# Stepwise edits to a nanobody against a DUF4258 domain-containing protein

Target, a DUF4258 domain-containing protein from Actinomycetota: MDDKRLSGYPDGGVVIAESARKHGVSDEDMVHAARHAIAEVGQGDRVLLIGAGLDGSLLEVVVLDPDTDPVIIHAMALRPKFYAYLPWGR

Starting nanobody: QVQLVESGGGLVQSGDSLRLSCTASGRIFGIKSTGWYRQAPGKRRELVADITSTGRTNYADSVKGRFTISRDNTKDTVYLQMNSLKPEDTAVYYCNAKMLLTTEEYWGKGTQVTVSS

The predicted pose of the binder on its target:
Amino acid sequence: MDDKRLSGYPDGGVVIAESARKHGVSDEDMVHAARHAIAEVGQGDRVLLIGAGLDGSLLEVVVLDPDTDPVIIHAMALRPKFYAYLPWGR
Amino acid sequence: QVQLVESGGGLVQSGDSLRLSCTASGRIFGIKSTGWYRQAPGKRRELVADITSTGRTNYADSVKGRFTISRDNTKDTVYLQMNSLKPEDTAVYYCNAKMLLTTEEYWGKGTQVTVSS
């Protein structure tokens, strides 16, 4: 299927849609945050993962089709409306 | 470090039922699927059943209609209900979790299921 974004990569290869880059988050930062998530929110055919980029800043990363051919479709600095999902008082 | 812990195995008679449980020892985010594999002596480990993060299930032909996989998201637990057990189901049953966006996966240490005739 040609919309699988250059096909899946071996370890370290993650399919990233161009829509994920529009907020200036580097591919390395969004992948790191998604792979080390500290919270998640299910959203039907996608999941929002919250994790830190390489510099420790919190990002939201959305993955489409998480159980089949996952694609990162969105990444940006974590918005305040999602702060309630952060682990608190640990 | 997160660990998968299986429970519910044991010795039963042909026709009996067992329910296996698989619980993560810590919070895991970004799971693609969780499932059960089994390995009998002298045989290769084979998939028994899995369930994806969206709830889709898959079963080996040899267990369809007898086994049911399910997930309780409130307890981070995946169950395998095994009905109408046969001696051929005798094996060590392993829980497995496959991760989203990587080739990483976790395995439990296994639980023995023995079905006598």

Residues are numbered sequentially along each chain, not by an antibody scheme. All structures and binding effects described here are computed, not measured.

The site spans a helix end, several strands and their loops. Initially, the binder's CDR1 lays Phe29 along target Ala37 to Glu40, while Gly30 hydrogen-bonds through its backbone to target Glu40 and Lys32 bonds to the backbone of target Thr68. In CDR2, Thr52, Thr54 and Arg56 surround target Asp67. In CDR3, Leu100 and Leu101 cover a hydrophobic patch formed by target Val14, Val63, Pro66, Pro70 and Ile72.

Each step edits the working design, the best binder so far, and is compared with it.

## 1. Ser53 to Asn

Predicted affinity after Ser53 to Asn in CDR2 is improved. The serine only grazes target Pro66 and Asp67. The asparagine rests against Pro66, hydrogen-bonds to target Glu40 and makes a backbone hydrogen bond with Asp67. Its longer, neutral side chain appears well suited to a position between two acids. Asn53 joins the working design.

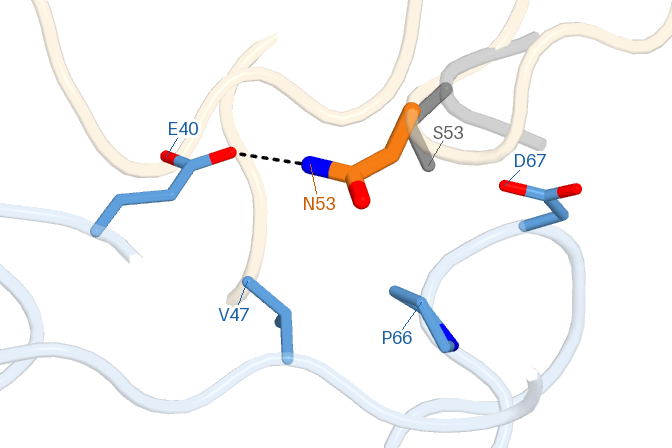
Ser53 to Asn beside target Glu40, Val47, Pro66 and Asp67, with the old side chain gray, the new one orange and target residues blue. Each close-up shows one of several predicted models, with close polar atoms joined by dashes; the text follows the consensus of the predictions, so the two can differ.

## 2. Thr54 to Arg and Met99 to Ala

Introducing Thr54 to Arg and Met99 to Ala sharply lowers predicted affinity. Thr54 in CDR2 packs against target Asp67 and hydrogen-bonds to it through both backbone and side chain, whereas Met99 in CDR3 has no lasting target contact. The variant has no reliable bound structure, so the loss cannot be assigned to either edit. Both are dropped.

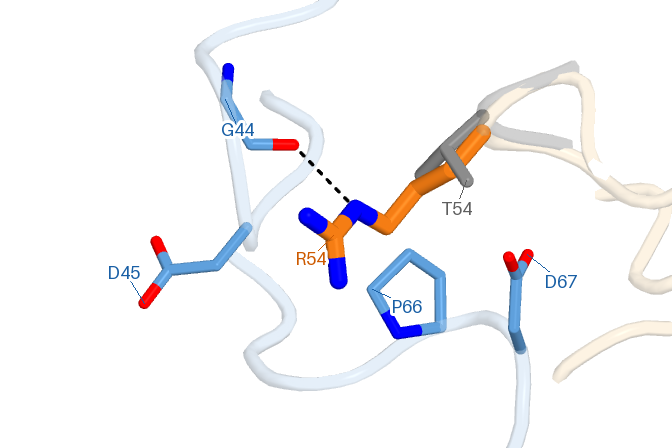
Thr54 to Arg near target Gly44, Asp45, Pro66 and Asp67.

## 3. Phe29 to Tyr and Thr54 to Ser

With Phe29 to Tyr and Thr54 to Ser, the complex is expected to be much less stable. Tyr29 covers the same stretch as phenylalanine, target Ala37 to Glu40. Ser54 retains the hydrogen bonds to target Asp67 but, lacking threonine's methyl group, no longer packs against it. Binder Asn53 also loses its bond to target Glu40. Neither edit is kept.

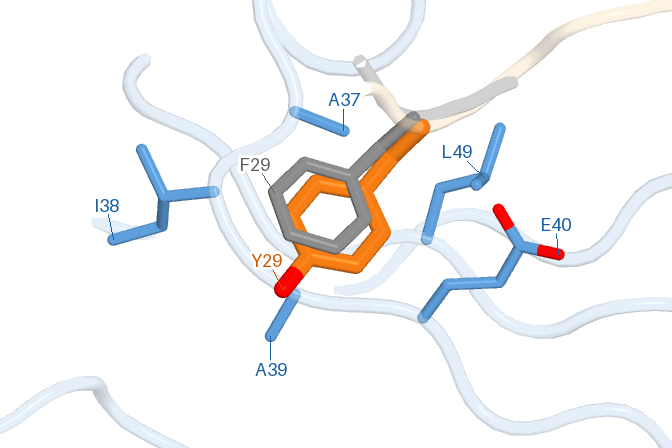
Phe29 to Tyr beside target Ala37 to Glu40 and Leu49.

## 4. Phe29 to Tyr

The Phe29 to Tyr variant comes out behind the working design in predicted affinity. The ring's contacts are unchanged, but the bond from binder Asn53 to target Glu40 again disappears, so the added hydroxyl may disturb the fit nearby. The loss is smaller than in step 3, suggesting that Ser54 carries its own cost there. Phe29 stays.

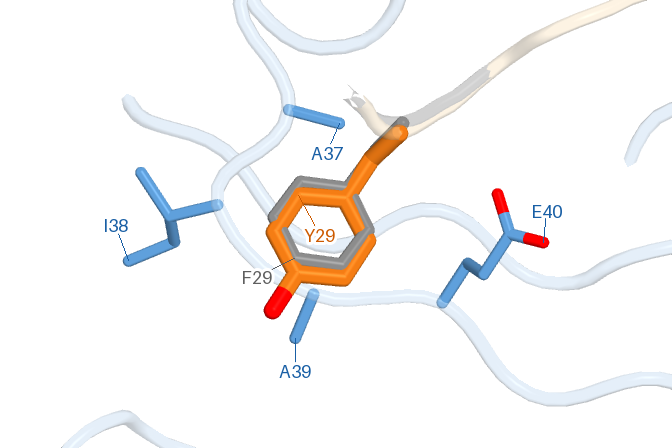
Phe29 to Tyr against target Ala37, Ile38, Ala39 and Glu40.

## 5. Arg56 to Lys and Thr103 to Gln

Computed affinity after Arg56 to Lys and Thr103 to Gln is reduced. Arg56 in CDR2, initially salt-bridged to target Asp67, only brushes it in the working design, and lysine does the same. Neither residue at CDR3 position 103 makes a persistent contact. The contacts do not explain the decline, and both edits are discarded.

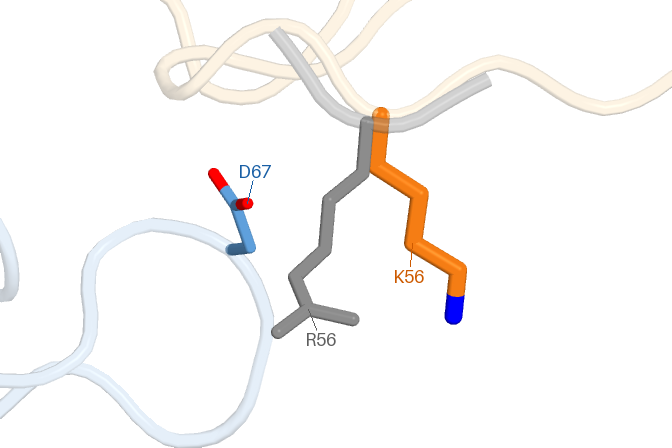
Arg56 to Lys near target Asp67.

## 6. Thr103 to Ile

Introducing Thr103 to Ile leaves predicted affinity about the same. Isoleucine reaches target Pro10, where threonine has no stable contact, but this peripheral hydrophobic touch seems to add little. The working design keeps Thr103.

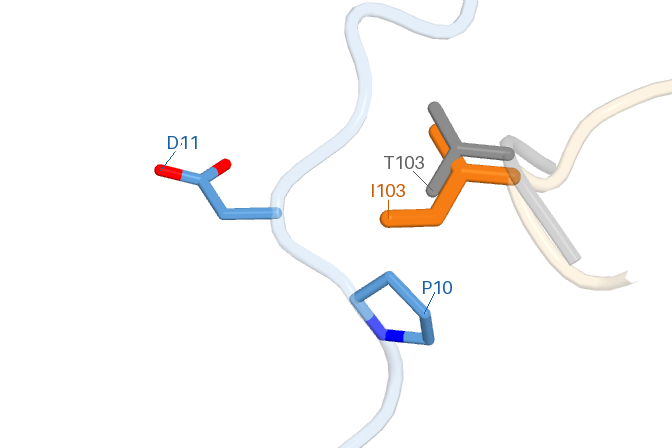
Thr103 to Ile near target Pro10 and Asp11.

## 7. Thr52 to Ile

If the binder acquires Thr52 to Ile, the modelled complex becomes far less stable. Threonine lies against target Asp67 and hydrogen-bonds to it; with isoleucine, the binder cannot be placed with confidence. A larger, nonpolar side chain plausibly crowds the carboxylate. The edit is dropped.

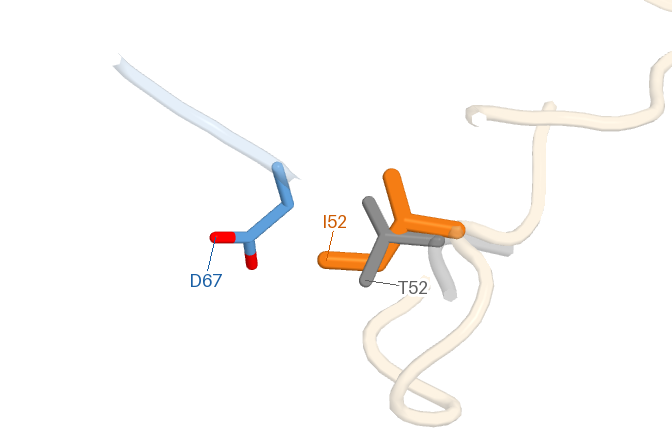
Thr52 to Ile beside target Asp67.

## 8. Phe29 to Met and Asn53 to Arg

The variant with Phe29 to Met and Asn53 to Arg trails the working design in predicted affinity. Methionine still covers target Ala37 to Glu40. Arg53 adds packing against target Val47 and keeps the Pro66 and Asp67 contacts, but despite its positive charge does not bond to Glu40. Binder Lys32 also loses its bond to target Thr68. These lost bonds may explain the decline, though the edits cannot be separated. Neither is retained.

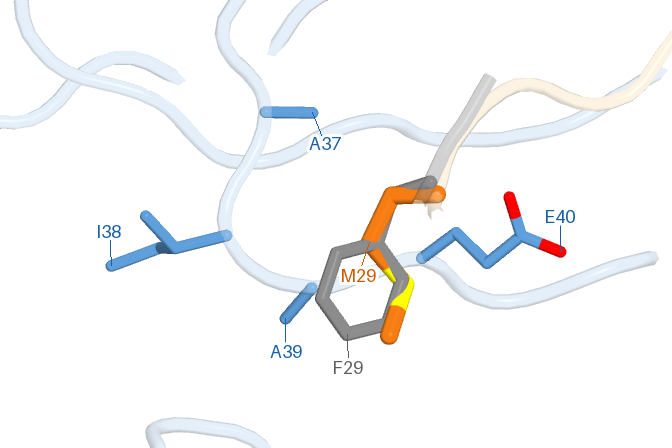
Phe29 to Met along target Ala37 to Glu40.

## 9. Ile31 to Phe

Predicted affinity after Ile31 to Phe in CDR1 is reduced. Isoleucine makes slight contact with target Glu40, while phenylalanine makes no consistent contact, and the bond from binder Asn53 to Glu40 is lost. The bulky ring may act indirectly by shifting the binder's loops. Ile31 stays.

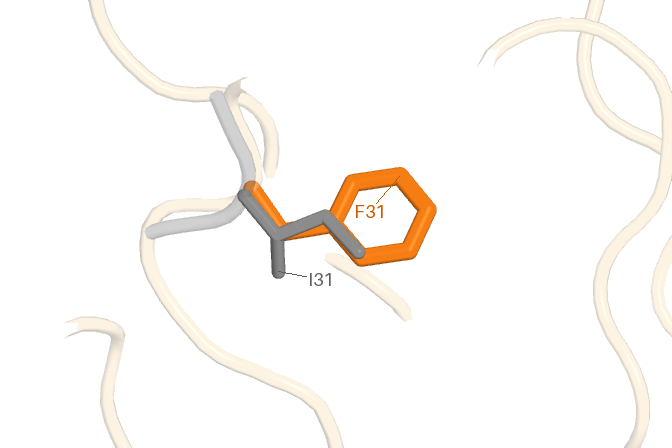
Ile31 to Phe, with no target residue close enough to be drawn.

## 10. Gly30 to Asp

Introducing Gly30 to Asp greatly lowers computed affinity. Glycine brings the CDR1 backbone close enough to hydrogen-bond to target Glu40, and the variant yields no dependable pose. Aspartate probably adds both bulk and a repelling charge beside that glutamate. Gly30 stays.

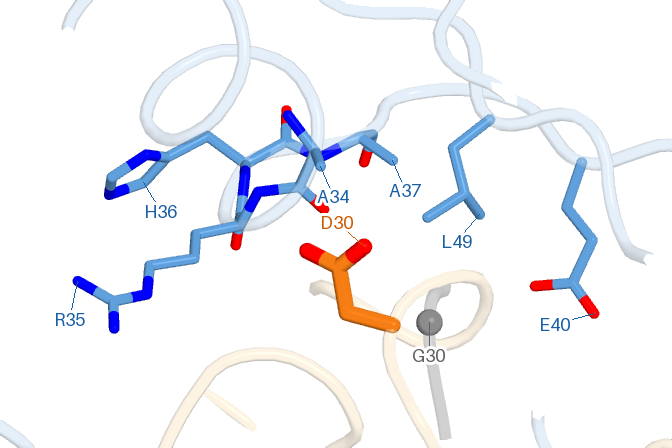
Gly30 to Asp laid onto the earlier design's pose, near target Ala34 to Ala37, Glu40 and Leu49.

## 11. Asn53 to Asp and Leu101 to Met

With Asn53 to Asp and Leu101 to Met, the complex is predicted to be much less stable. Asn53 links target Glu40 and Asp67. Leu101 nestles among target Val14, Val63, Pro70 and Ile72, its backbone bonded to target Arg35. No trustworthy structure emerges for the variant. A negative charge between two acids is a plausible cause, but methionine may also fit the hydrophobic patch poorly. Both edits are dropped.

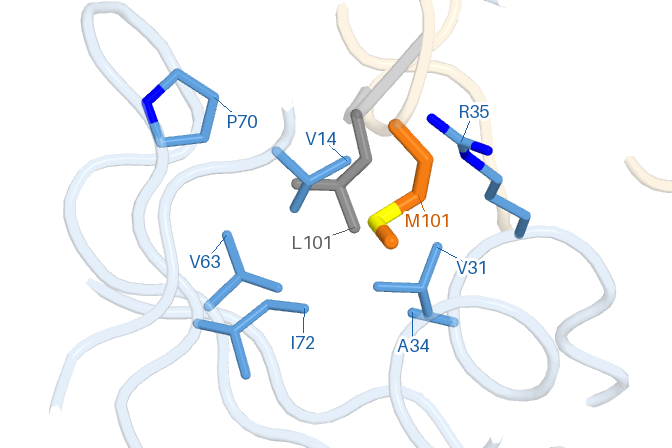
Leu101 to Met laid onto the earlier design's pose, among target Val14, Arg35, Val63, Pro70 and Ile72.

## 12. Arg56 to Tyr

The Arg56 to Tyr variant falls far behind in predicted affinity. Its binding mode is uncertain, and arginine's marginal contact with target Asp67 hardly explains so large a loss. Positive charge near this acidic loop may help, although the variant with Lys56 also declines. Arg56 stays.

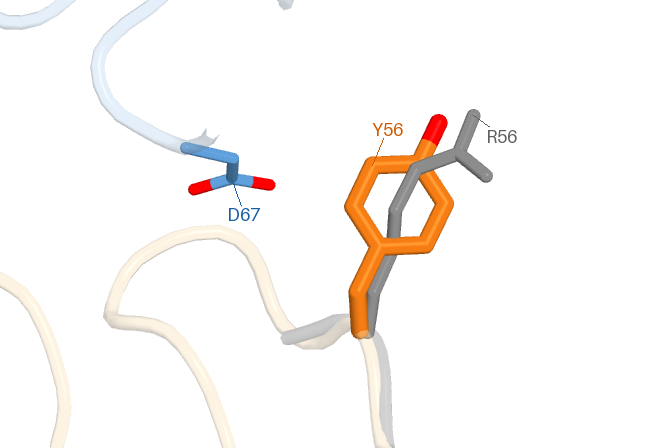
Arg56 to Tyr laid onto the earlier design's pose, near target Asp67.

## 13. Thr52 to Val

Modelled affinity after Thr52 to Val is reduced. Valine has nearly threonine's shape and still packs against target Asp67, but cannot hydrogen-bond to it. Nonpolar bulk beside the carboxylate seems unfavorable, and the milder loss than with isoleucine fits valine's smaller size. The edit is not kept.

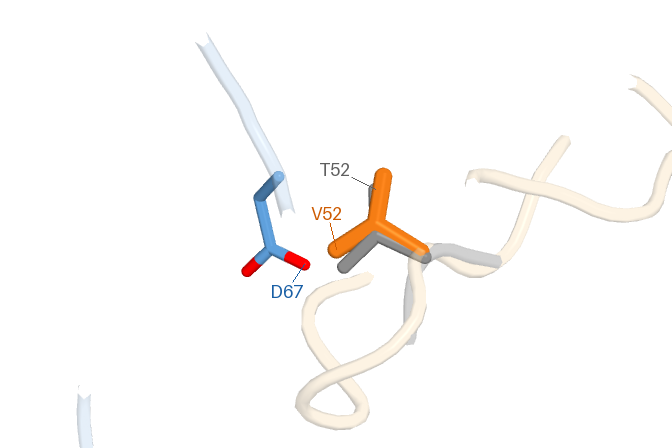
Thr52 to Val beside target Asp67.

## 14. Lys32 to Leu

Introducing Lys32 to Leu sharply lowers expected affinity. The lysine lies against target Thr68 and hydrogen-bonds to its backbone, while the variant has no well-defined pose. Leucine offers neither a donor group nor a positive charge, both of which likely suit this loop. Lys32 stays.

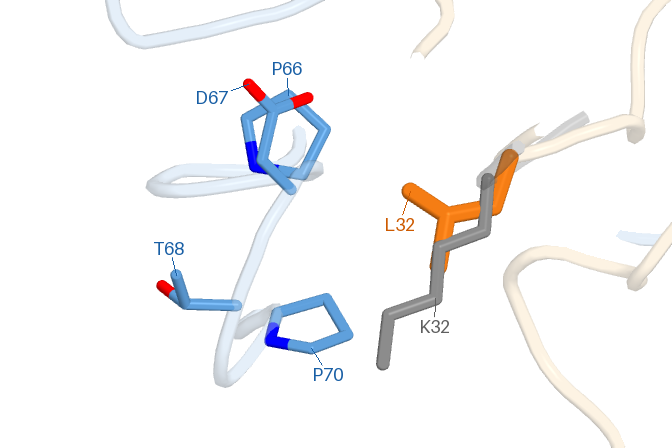
Lys32 to Leu laid onto the earlier design's pose, near target Pro66, Asp67, Thr68 and Pro70.

## 15. Thr54 to Val and Arg56 to Ile

If the binder acquires Thr54 to Val and Arg56 to Ile, the computed complex is far less stable. The pair replaces a hydrogen-bonding hydroxyl and a positive charge near target Asp67 with hydrocarbon, and no reliable pose results. The carboxylate may be left short of polar partners, though neither edit is isolated. Both are discarded.

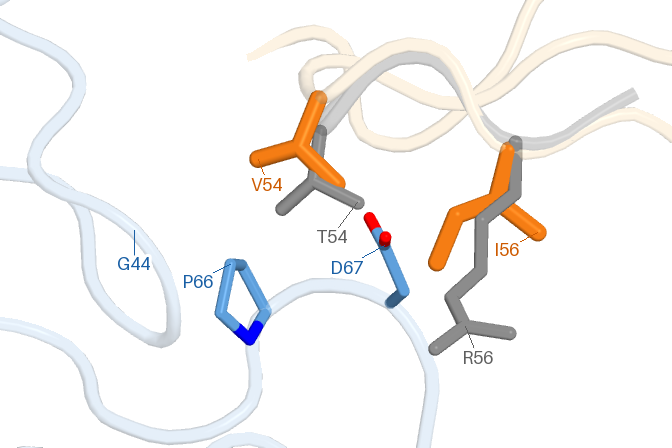
Thr54 to Val and Arg56 to Ile near target Gly44, Pro66 and Asp67.

## 16. Thr52 to Gly

The Thr52 to Gly variant comes out ahead in predicted affinity. Glycine gives up threonine's hydrogen bond and scarcely contacts target Asp67. Binder Lys32 now packs against Asp67 and binder Thr103 against target Tyr9, while binder Thr102 loses its packing on target Arg35. Taken with the valine and isoleucine results, this suggests that room at position 52 matters more than the hydrogen bond. Gly52 joins the working design.

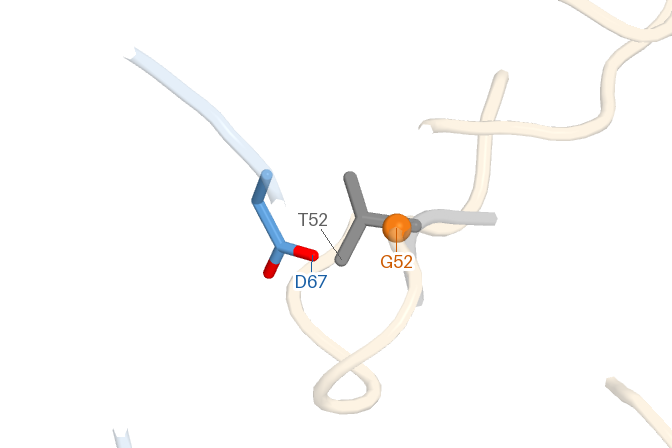
Thr52 to Gly beside target Asp67.

## 17. Thr54 to Arg and Thr102 to Ser

Predicted affinity after Thr54 to Arg and Thr102 to Ser is improved. Arg54 gives up threonine's side-chain bond to target Asp67 and its contact with Asp45, but keeps the backbone bond and the packing on Pro66 and Asp67. It also reaches target Gly42 and hydrogen-bonds to the backbone of target Gly44. Binder Gly55 and Arg56 add backbone bonds to Asp67, and Arg56 packs against it. Lys32 loses its packing on target Asp67 and Thr68, and Thr103 leaves target Tyr9. Ser102 in CDR3, like the threonine before it, only skims target Arg35.

The new contacts cluster in CDR2, but neither edit is tested alone. The contrast with step 2 could reflect the room left by Gly52, the retained Met99 or the new Ser102. Both edits are kept.

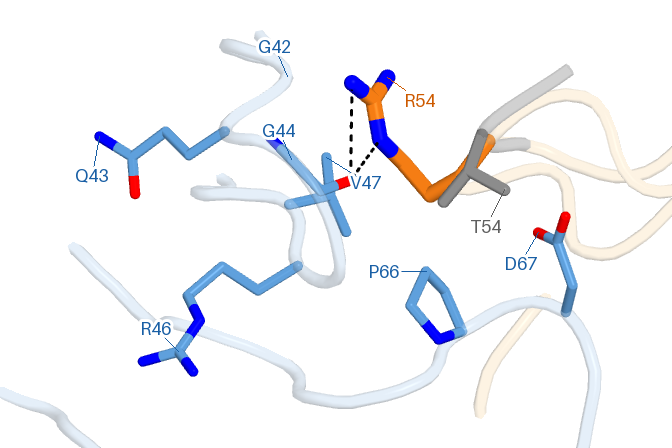
Thr54 to Arg among target Gly42, Gln43, Gly44, Pro66 and Asp67.

## The resulting design

The best design carries Thr52 to Gly, Ser53 to Asn, Thr54 to Arg and Thr102 to Ser. Its interface is modelled with confidence, and its predicted affinity is far above that of the starting nanobody.

Final sequence: QVQLVESGGGLVQSGDSLRLSCTASGRIFGIKSTGWYRQAPGKRRELVADIGNRGRTNYADSVKGRFTISRDNTKDTVYLQMNSLKPEDTAVYYCNAKMLLSTEEYWGKGTQVTVSS

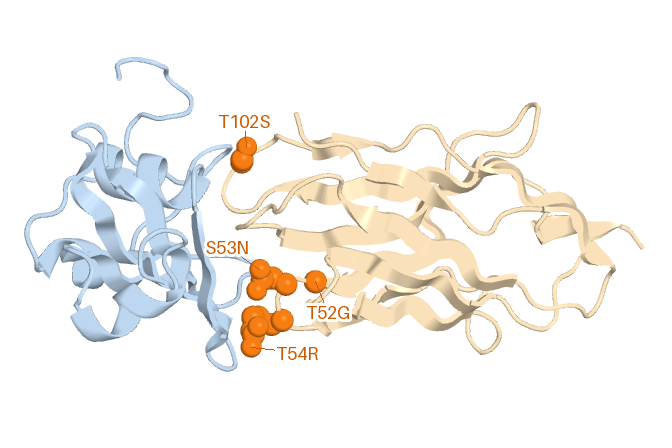
The whole final complex, with the target pale blue, the binder pale orange and the side chains that differ from the start as orange spheres.

## What the target wants from a binder

The predictions favor a polar CDR2 wrapped around target Asp67, largely through backbone hydrogen bonds from binder positions 53 to 56. They favor glycine at 52, a neutral amide at 53 to reach target Glu40, and arginine at 56. Arginine at 54 can reach target Gly44, but is favored only in a design that also has Gly52, Met99 and Ser102.

In CDR1, the preferred residues are Phe29 along target Ala37 to Glu40, Gly30 for a close backbone approach, Ile31, and Lys32 as a donor to target Thr68. In CDR3, Leu100 and Leu101 supply the hydrophobic cover over target Val14, Val63, Pro70 and Ile72, although neither is varied alone.

The predictions disfavor negative charge near target Glu40 and Asp67, hydrophobic or aromatic replacements around Asp67 and Thr68, and larger side chains at binder positions 29 to 31.